# A minibinder for a DUF460 domain-containing protein

An exposed strand edge asks a binder to pair with its backbone while also accommodating the side chains that flank it. On this target, a DUF460 domain-containing protein from unclassified bacteria, those side chains mix charged and nonpolar groups, and a helix lies close by. The structures here are models, and every statement about binding comes from a prediction of the interface, not from a measurement.

Target sequence: MAEVKIGYIDILGDPRAGYIGGVLVTDRVGVPIEFRHTELVNPGRVQKVLYGKSLERFLKCESLAKCLLTDLDNKPDLLVVPDAEYYQLTRTFNFPFVQLSKAAKEPLQKHGEAVDVSESEALLQIASIREPLRIKVDRKNAPAMAGLKTLLADLGRTMDLLEPAARVQAALKEILTDLVRESK

Starting binder, 63 residues: RRRRSARARRFRLRSISWFAGGRYRKEYWKGDRFYEVEIDLNANTTTVYVYDEDDNLLSERTY

Structure prediction before any mutation:
């Protein structure tokens, strides 16, 4: 069986500085396998006017995220996303999209213990963290929740499930800083 | 050699990929040509692939 791969995607920037996106793929212990990032994207004035308040969502979903995910050499078995706007890509790719965060709740009793909040949201206890892990999926992917709980519990034995998202953000911040400096 | 997905070329974005084991890939358009540059730091080689707009391989050179 091929090794389990976890993806982490994020996009940073603002209308003034421009935007970059990145995706990190790790193995089951969180060791990086592949990292892919875009150039700095500065939307033109006309494009900014046409998209208005939806500009960032368009850049995330119809530009940067699609570019990053389509051409990954190492396809992940799940993709950790920072917000629900990425769920519009769920039908384009053959792996589930999931949001992960620490819940501000008392710990559950043991590793792998889960409590459903809804059909698309659950709390899962990981022995290495005090707070339960909050798992959110798009409602259309609610049937995948049971499998995701099992997979995430297993991965949680060998890696910090939240830490790689911070690595993506840190890497993109360094790259963005360098790209902004070079553009001057 | 298996050709990478031609669909990535339609996004017209420059991108950089890093791979475990010291390999990098840079992808970009320059004019009507698509460039795929694979850099292997362990072998100290660079291979440049050039494609036309119809995804035909025009050139493959290793330095």
């Amino acid at each position: 069986m091929a090794e389990v791969k976890i993806g982490y995607i994020d996009i940073l920037g603002d209308p003034r500085a421009g935007y970059i996106g990145g995706v990190l793929v790790t193995d089951r212990v969180g060791v990086p396998i592949e990292f892919r990032h875009t150039e700095l994207v500065n939307p033109g004035r006309v494009q900014k006017v046409l998209y208005g308040k939806s500009l960032e969502r368009f850049l995330k979903c119809e530009s940067l995220a699609k570019c990053l995910l389509t051409d990954l050499d190492n396809k992940p078995d799940l993709l950790v996303v920072p917000d629900a706007e990425y769920y519009q890509l769920t039908r384009t790719f053959n792996f589930p999209f999931v949001q992960l965060s620490k819940a501000a709740k008392e710990p559950l009793q043991k590793h792998g213990e889960a409590v459903d909040v809804s059909e698309s949201e659950a709390l899962l206890q990981i022995a290495s963290i005090r707070e339960p892990l909050r798992i959110k999926v798009d409602r259309k992917n609610a049937p995948a929740m049971a499998g995701l709980k099992t997979l995430l519990a297993d991965l949680g034995r060998t890696m910090d499930l939240l830490e790689p998202a911070a690595r993506v953000q840190a890497a993109l911040k360094e790259i963005l800083t360098d790209l902004v400096r070079e553009s001057k | 050699r298996r050709r990478r997905s031609a669909r990535a070329r339609r996004f017209r974005l420059r991108s950089i990929s890093w791979f475990a084991g010291g390999r990098y890939r840079k992808e970009y358009w320059k004019g009507d040509r698509f460039y795929e540059v694979e850099i292997d730091l362990n072998a100290n080689t660079t291979t440049v692939y050039v494609y036309d707009e119809d995804d035909n391989l025009l050139s493959e050179r290793t330095y």

In the starting model, the binder's first strand and its adjoining loops ran along target residues Ile33 to Glu39. The loop before that strand touched the target helix at Cys67, while the binder's helix and second strand faced target Arg36, Asp71 and Asp73. Each trial was made from the best design so far and compared with it.

## The binder's helix and second strand

Trial 1 combined R4Q, F11L, I16S and R25F, and was flagged for a large predicted loss of affinity. No reliable pose emerged. Binder Arg4 had formed salt bridges with target Asp71 and Asp73, and binder Arg25 with Asp73, which neutral replacements could not reproduce. The changes also shrank Phe11 and Ile16, which had rested on the target's helix and His37 respectively, so no single cause could be assigned.

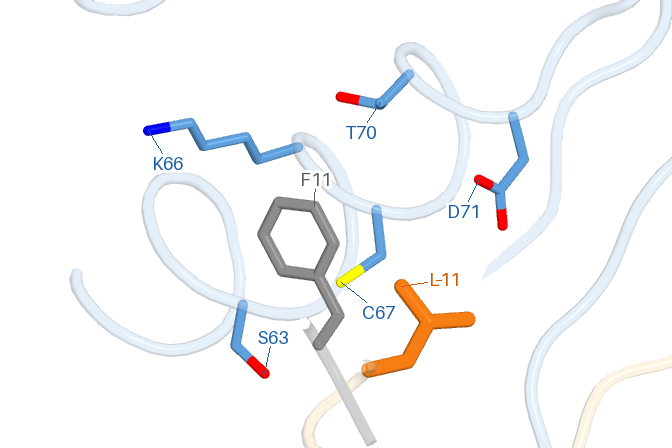
F11L beside target Lys66, Cys67 and Thr70, with the old side chain gray, the new one orange and target residues blue. Throughout, dashed lines are the polar contacts of just the one model drawn; the description keeps to bonds found in a majority of the models.

Trial 2 paired A8S with R25F, and predicted binding moved sharply downward. The complex could not be modelled with confidence. Ala8, in the binder's helix, had only grazed target Thr70 and Asp71, whereas replacing Arg25 removed a positive partner for target Asp73.

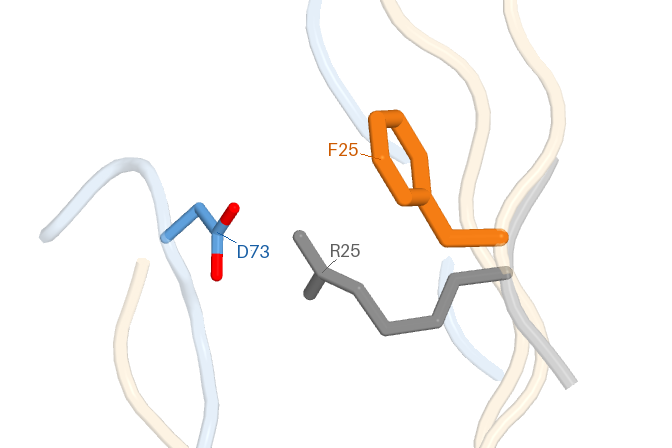
R25F near target Asp73, with the variant laid onto the earlier design's pose.

Trial 3 tested A8S, which on its own appeared binding-neutral in the prediction and was not kept. The serine gained a hydrogen bond to target Asp71 without evident benefit. Its harmlessness pointed to R25F as the likely cause of the loss in trial 2.

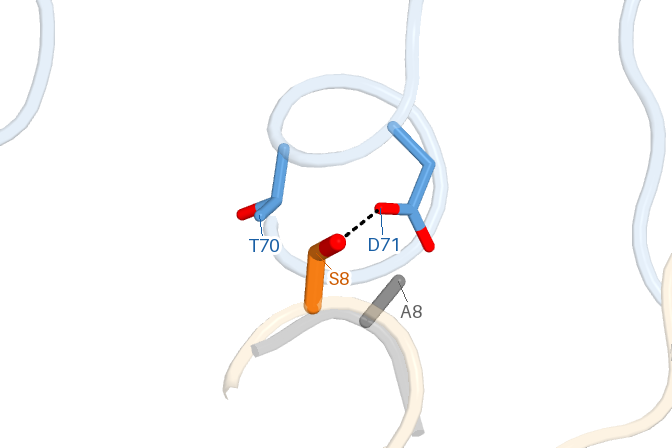
A8S beside target Thr70 and Asp71.

## The paired strand and its loops

Trial 4 introduced I16T, S17D, F19E and E27R, raising a flag for a large predicted affinity loss. There was no dependable pose to inspect. Binder Phe19 had lain against target Glu34 and Asp73, where a glutamate might be repelled. Binder Ser17 and Glu27 had both engaged target Arg36, and an arginine at 27 would turn that salt bridge into a like-charge pairing. Ile16 had also lost some of the nonpolar surface it offered target His37.

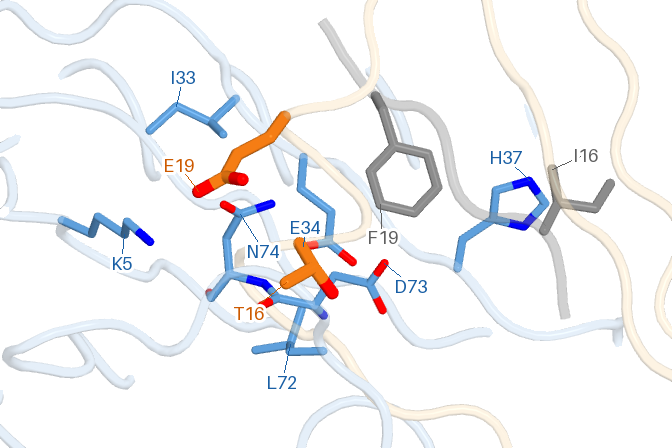
F19E and I16T with target Glu34, His37 and Asp73, the variant laid onto the earlier design's pose.

Trial 5 made R14N, I16Q, A20N and R25M, and the direction of computed binding was steeply downward. The binder found no convincing placement. Its residues 14, 16 and 20 had paired with the backbone of target Glu39, His37 and Ile33, which the new residues could in principle still do. Loss of the Arg25 salt bridge was again a suspect, though not isolated.

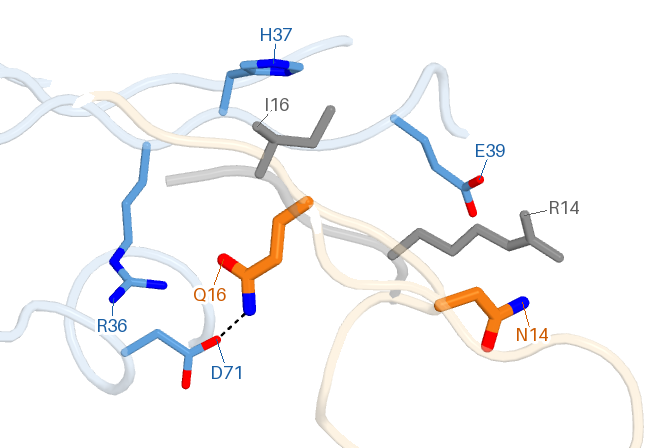
I16Q and R14N near target Arg36, His37 and Glu39.

Trial 6 combined R7D, L13N, S17E and F19Y, which together appeared to disfavor binding strongly in the model. The pose was again uncertain. Binder Leu13 had packed against target Cys67, a contact poorly suited to a polar amide. The other changes altered a glancing contact with target Thr70, the hydrogen bond to Arg36 and the ring over Glu34 and Asp73.

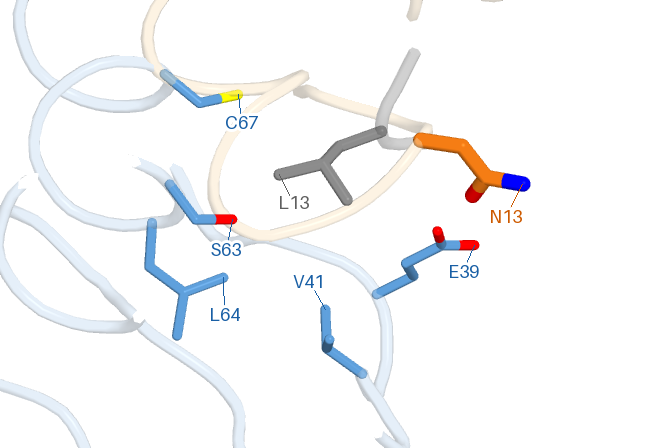
L13N near target Val41, Leu64 and Cys67, with the variant laid onto the earlier design's pose.

Trial 7 made L13M, flagged as probably making no difference to predicted affinity. Beyond leucine's contact with target Cys67, methionine reached Thr38, Glu39, Val41, Ser63 and Leu64, while binder Phe11 lost touch with Thr70. The patch seemed to accept either nonpolar side chain, and leucine stayed.

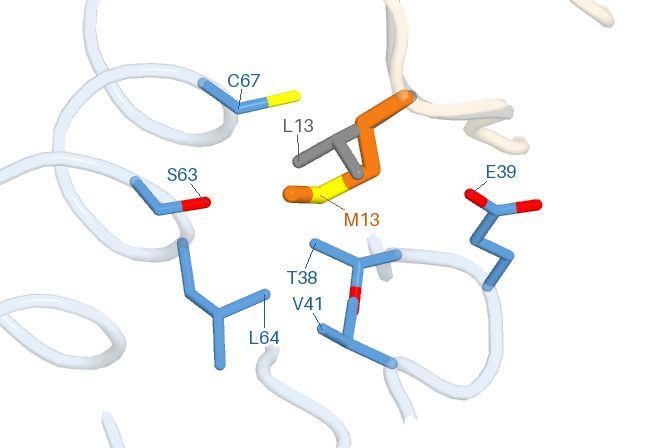
L13M among target Thr38, Val41, Leu64 and Cys67.

Trial 8 paired F11T with I16T, and predicted binding went upward. Binder Thr11 kept the contact with target Cys67 but gave up those with Lys66 and Thr70. Thr16, branched at the beta carbon like isoleucine and so suited to a strand, preserved both backbone pairing and packing with target His37. The contacts did not explain the gain. Both changes entered the best design so far.

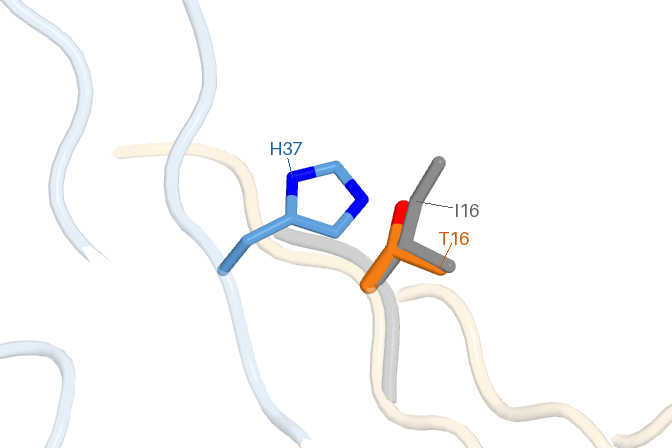
I16T beside target His37.

Trial 9 introduced R14N, S15L, T16V and F34L, a set that appeared to favor binding in the prediction. Binder Asn14 retained the backbone pairing with target Glu39 and added further hydrogen bonds to it. Leu15 traded serine's hydrogen bond to target Arg36 for packing on Thr38, and Val16 held the His37 contacts. Position 34, on the binder's third strand, had no stable target contact before or after.

Elsewhere, binder Thr11 gained a hydrogen bond to the backbone of target Glu62, while Arg4 lost its salt bridge to Asp73 and Trp18 its packing on Phe35. A closer fit around Glu39 and Thr38 was a plausible reason for the gain. All four changes were carried forward.

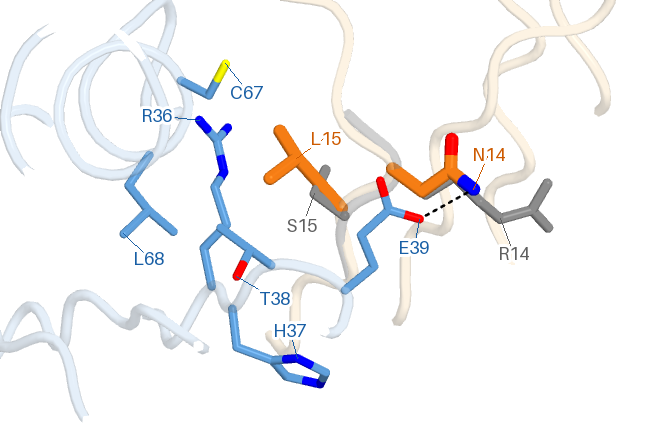
R14N and S15L near target Arg36, Thr38 and Glu39.

## Around target Arg36 and Asp73

Trial 10 made R25Y and drew a flag for a large drop in predicted affinity. No trustworthy pose remained. Binder Arg25 had bridged to target Asp73 despite lying near the like charge of Arg36. This single change suggested that the salt bridge outweighed that repulsion, and that a hydroxyl was no substitute for the charge.

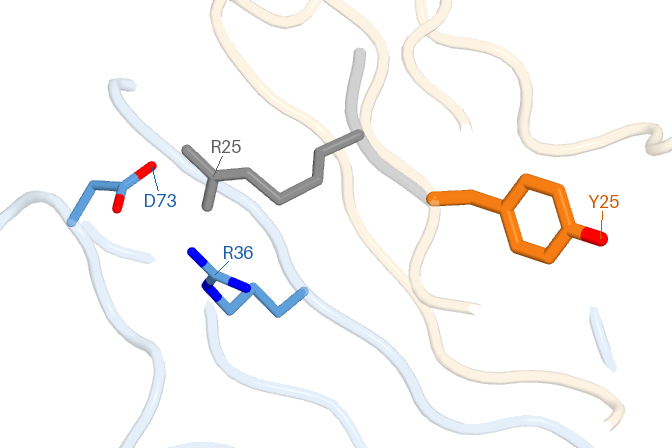
R25Y near target Arg36 and Asp73.

Trial 11 combined F19Y and R25W, and modelled binding fell steeply. Binder Tyr19 kept its packing on target Glu34 and Asp73 and added a hydrogen bond to Asp73, but Trp25 made no lasting target contact. Binder Trp18 regained packing on Phe35, while Thr11 lost its hydrogen bond to Glu62 and Asn14 one of its bonds to Glu39. The result fitted a need for Arg25, although F19Y could have contributed.

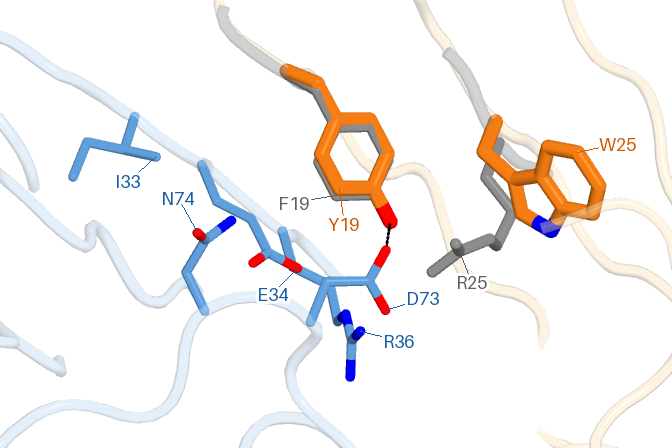
F19Y and R25W near target Glu34, Arg36 and Asp73.

Trial 12 paired R9G with L15I, which together appeared neutral for predicted binding and were not adopted. Position 9, in the binder's helix, had no steady target contact either way. Ile15 touched target Arg36 as well as Thr38, binder Glu27 bridged to Arg36 while nearing the like charge of Asp71, and Arg25 no longer sat close to Arg36. These shifts brought no evident net benefit.

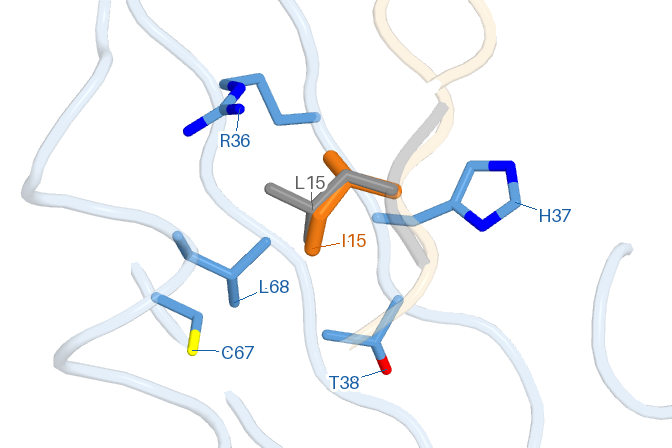
L15I near target Arg36 and Thr38.

## The ends of the paired strand

Trial 13 made A20P, flagged for a predicted affinity gain. Proline has no backbone NH, and the backbone hydrogen bond to target Ile33 disappeared, though packing on Ile33 remained. Binder Trp18 exchanged its Ile33 contact for packing on Phe35, and Leu15 gained contact with Arg36. Proline may have stiffened the loop after the strand in a useful shape. This became the best design so far.

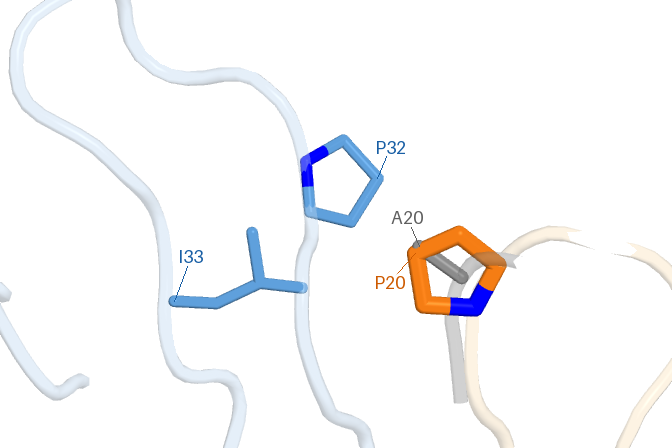
A20P beside target Pro32 and Ile33.

Trial 14 combined T11S, N14Y, L15I and F19D, and predicted binding headed sharply downward. No credible pose was obtained. The changes disturbed binder Thr11's packing on target Ser63 and Cys67, Asn14's hydrogen bonding to Glu39, and Leu15's contacts with Arg36 and Thr38. Aspartate at 19 also risked repulsion from target Glu34 and Asp73. Since L15I had been tolerated in trial 12, the others were likelier causes.

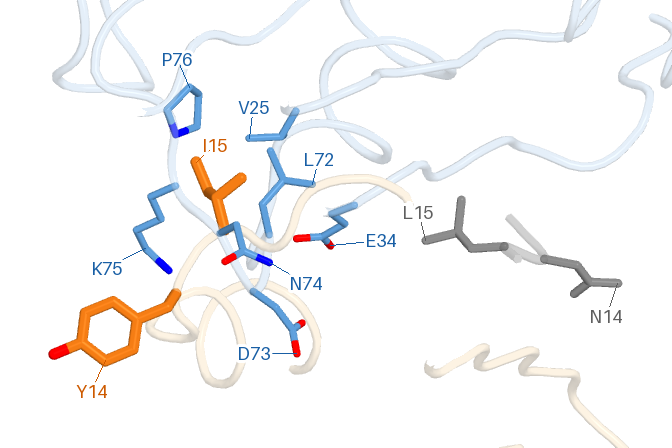
N14Y and L15I, with the variant laid onto the earlier design's pose and target residues including Glu34, Asp73 and Asn74 drawn.

Trial 15 tested F19Y, which alone appeared to disfavor binding in the prediction and was dropped. The ring still packed on target Glu34 and Asp73, and its hydroxyl formed hydrogen bonds to both. Those bonds may not have repaid the cost of displacing water from the polar groups.

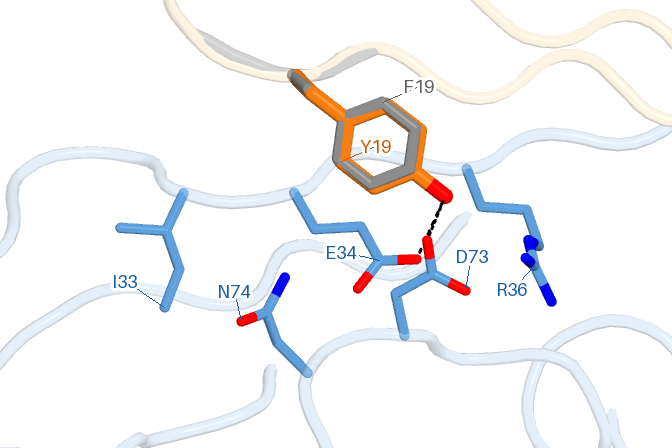
F19Y beside target Glu34 and Asp73.

Trial 16 made F19Q and was flagged for a large predicted affinity loss. Glutamine still touched target Glu34 but replaced packing on Asp73 with a hydrogen bond. Binder Arg7 and Glu27 gained salt bridges to target Asp71 and Arg36 respectively, while Asn14 lost a hydrogen bond to Glu39 and Trp18 its packing on Phe35. Together with trial 15, this suggested that a nonpolar ring served position 19 better than hydrogen bonding did.

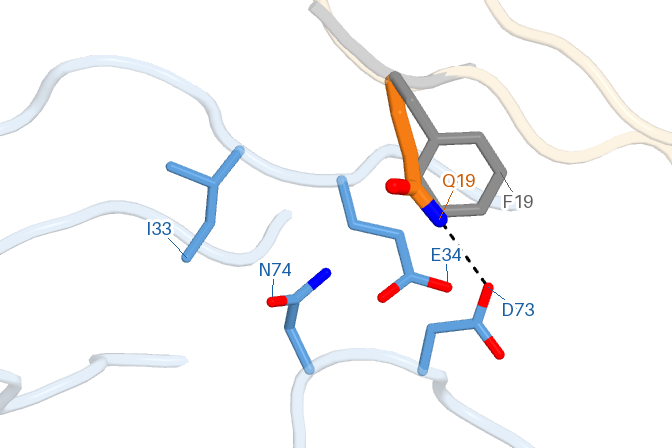
F19Q beside target Glu34 and Asp73.

## What this target wants from a binder

The best design overall came from trial 13 and carried F11T, R14N, S15L, I16V, A20P and F34L. It was predicted to bind far better than the starting design, with a confidently modelled interface.

Final binder: RRRRSARARRTRLNLVSWFPGGRYRKEYWKGDRLYEVEIDLNANTTTVYVYDEDDNLLSERTY

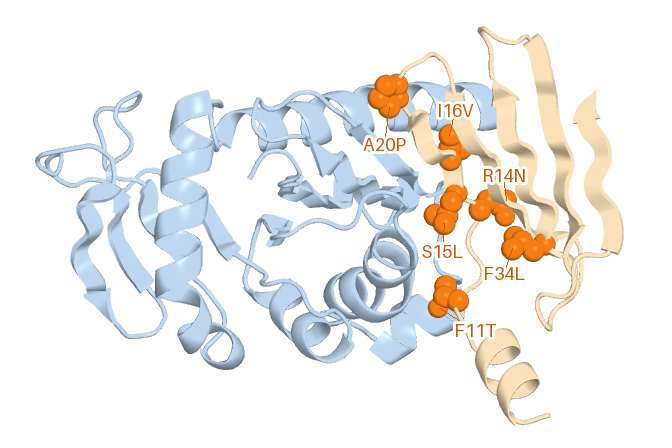
The final complex, with the target pale blue, the binder pale orange and side chains that differ from the start as orange spheres.

The predictions favored a binder paired through residues 14, 16 and 18 with the backbone of target Glu39, His37 and Phe35. The clearest side-chain preferences were arginine at binder position 25 for target Asp73, phenylalanine at 19 over Glu34 and Asp73, and proline at 20 against Ile33. Position 13 accepted leucine or methionine on the nonpolar patch around target Cys67.

The favored design also had a small threonine at 11 against the target helix, a hydrogen-bonding asparagine at 14, an aliphatic residue at 15 and a beta-branched one at 16, though these were only tested in combination. Binder Ser17 and Trp18 remained as partners for target Arg36 and for Pro32 and Phe35, respectively.

The predictions argued against removing the charge at 25 or putting polar groups at 19. Acidic residues at 17 or 19 appeared only in combinations that fared poorly. An extra hydrogen bond or a wider spread of contacts was not, by itself, a sign of better predicted binding.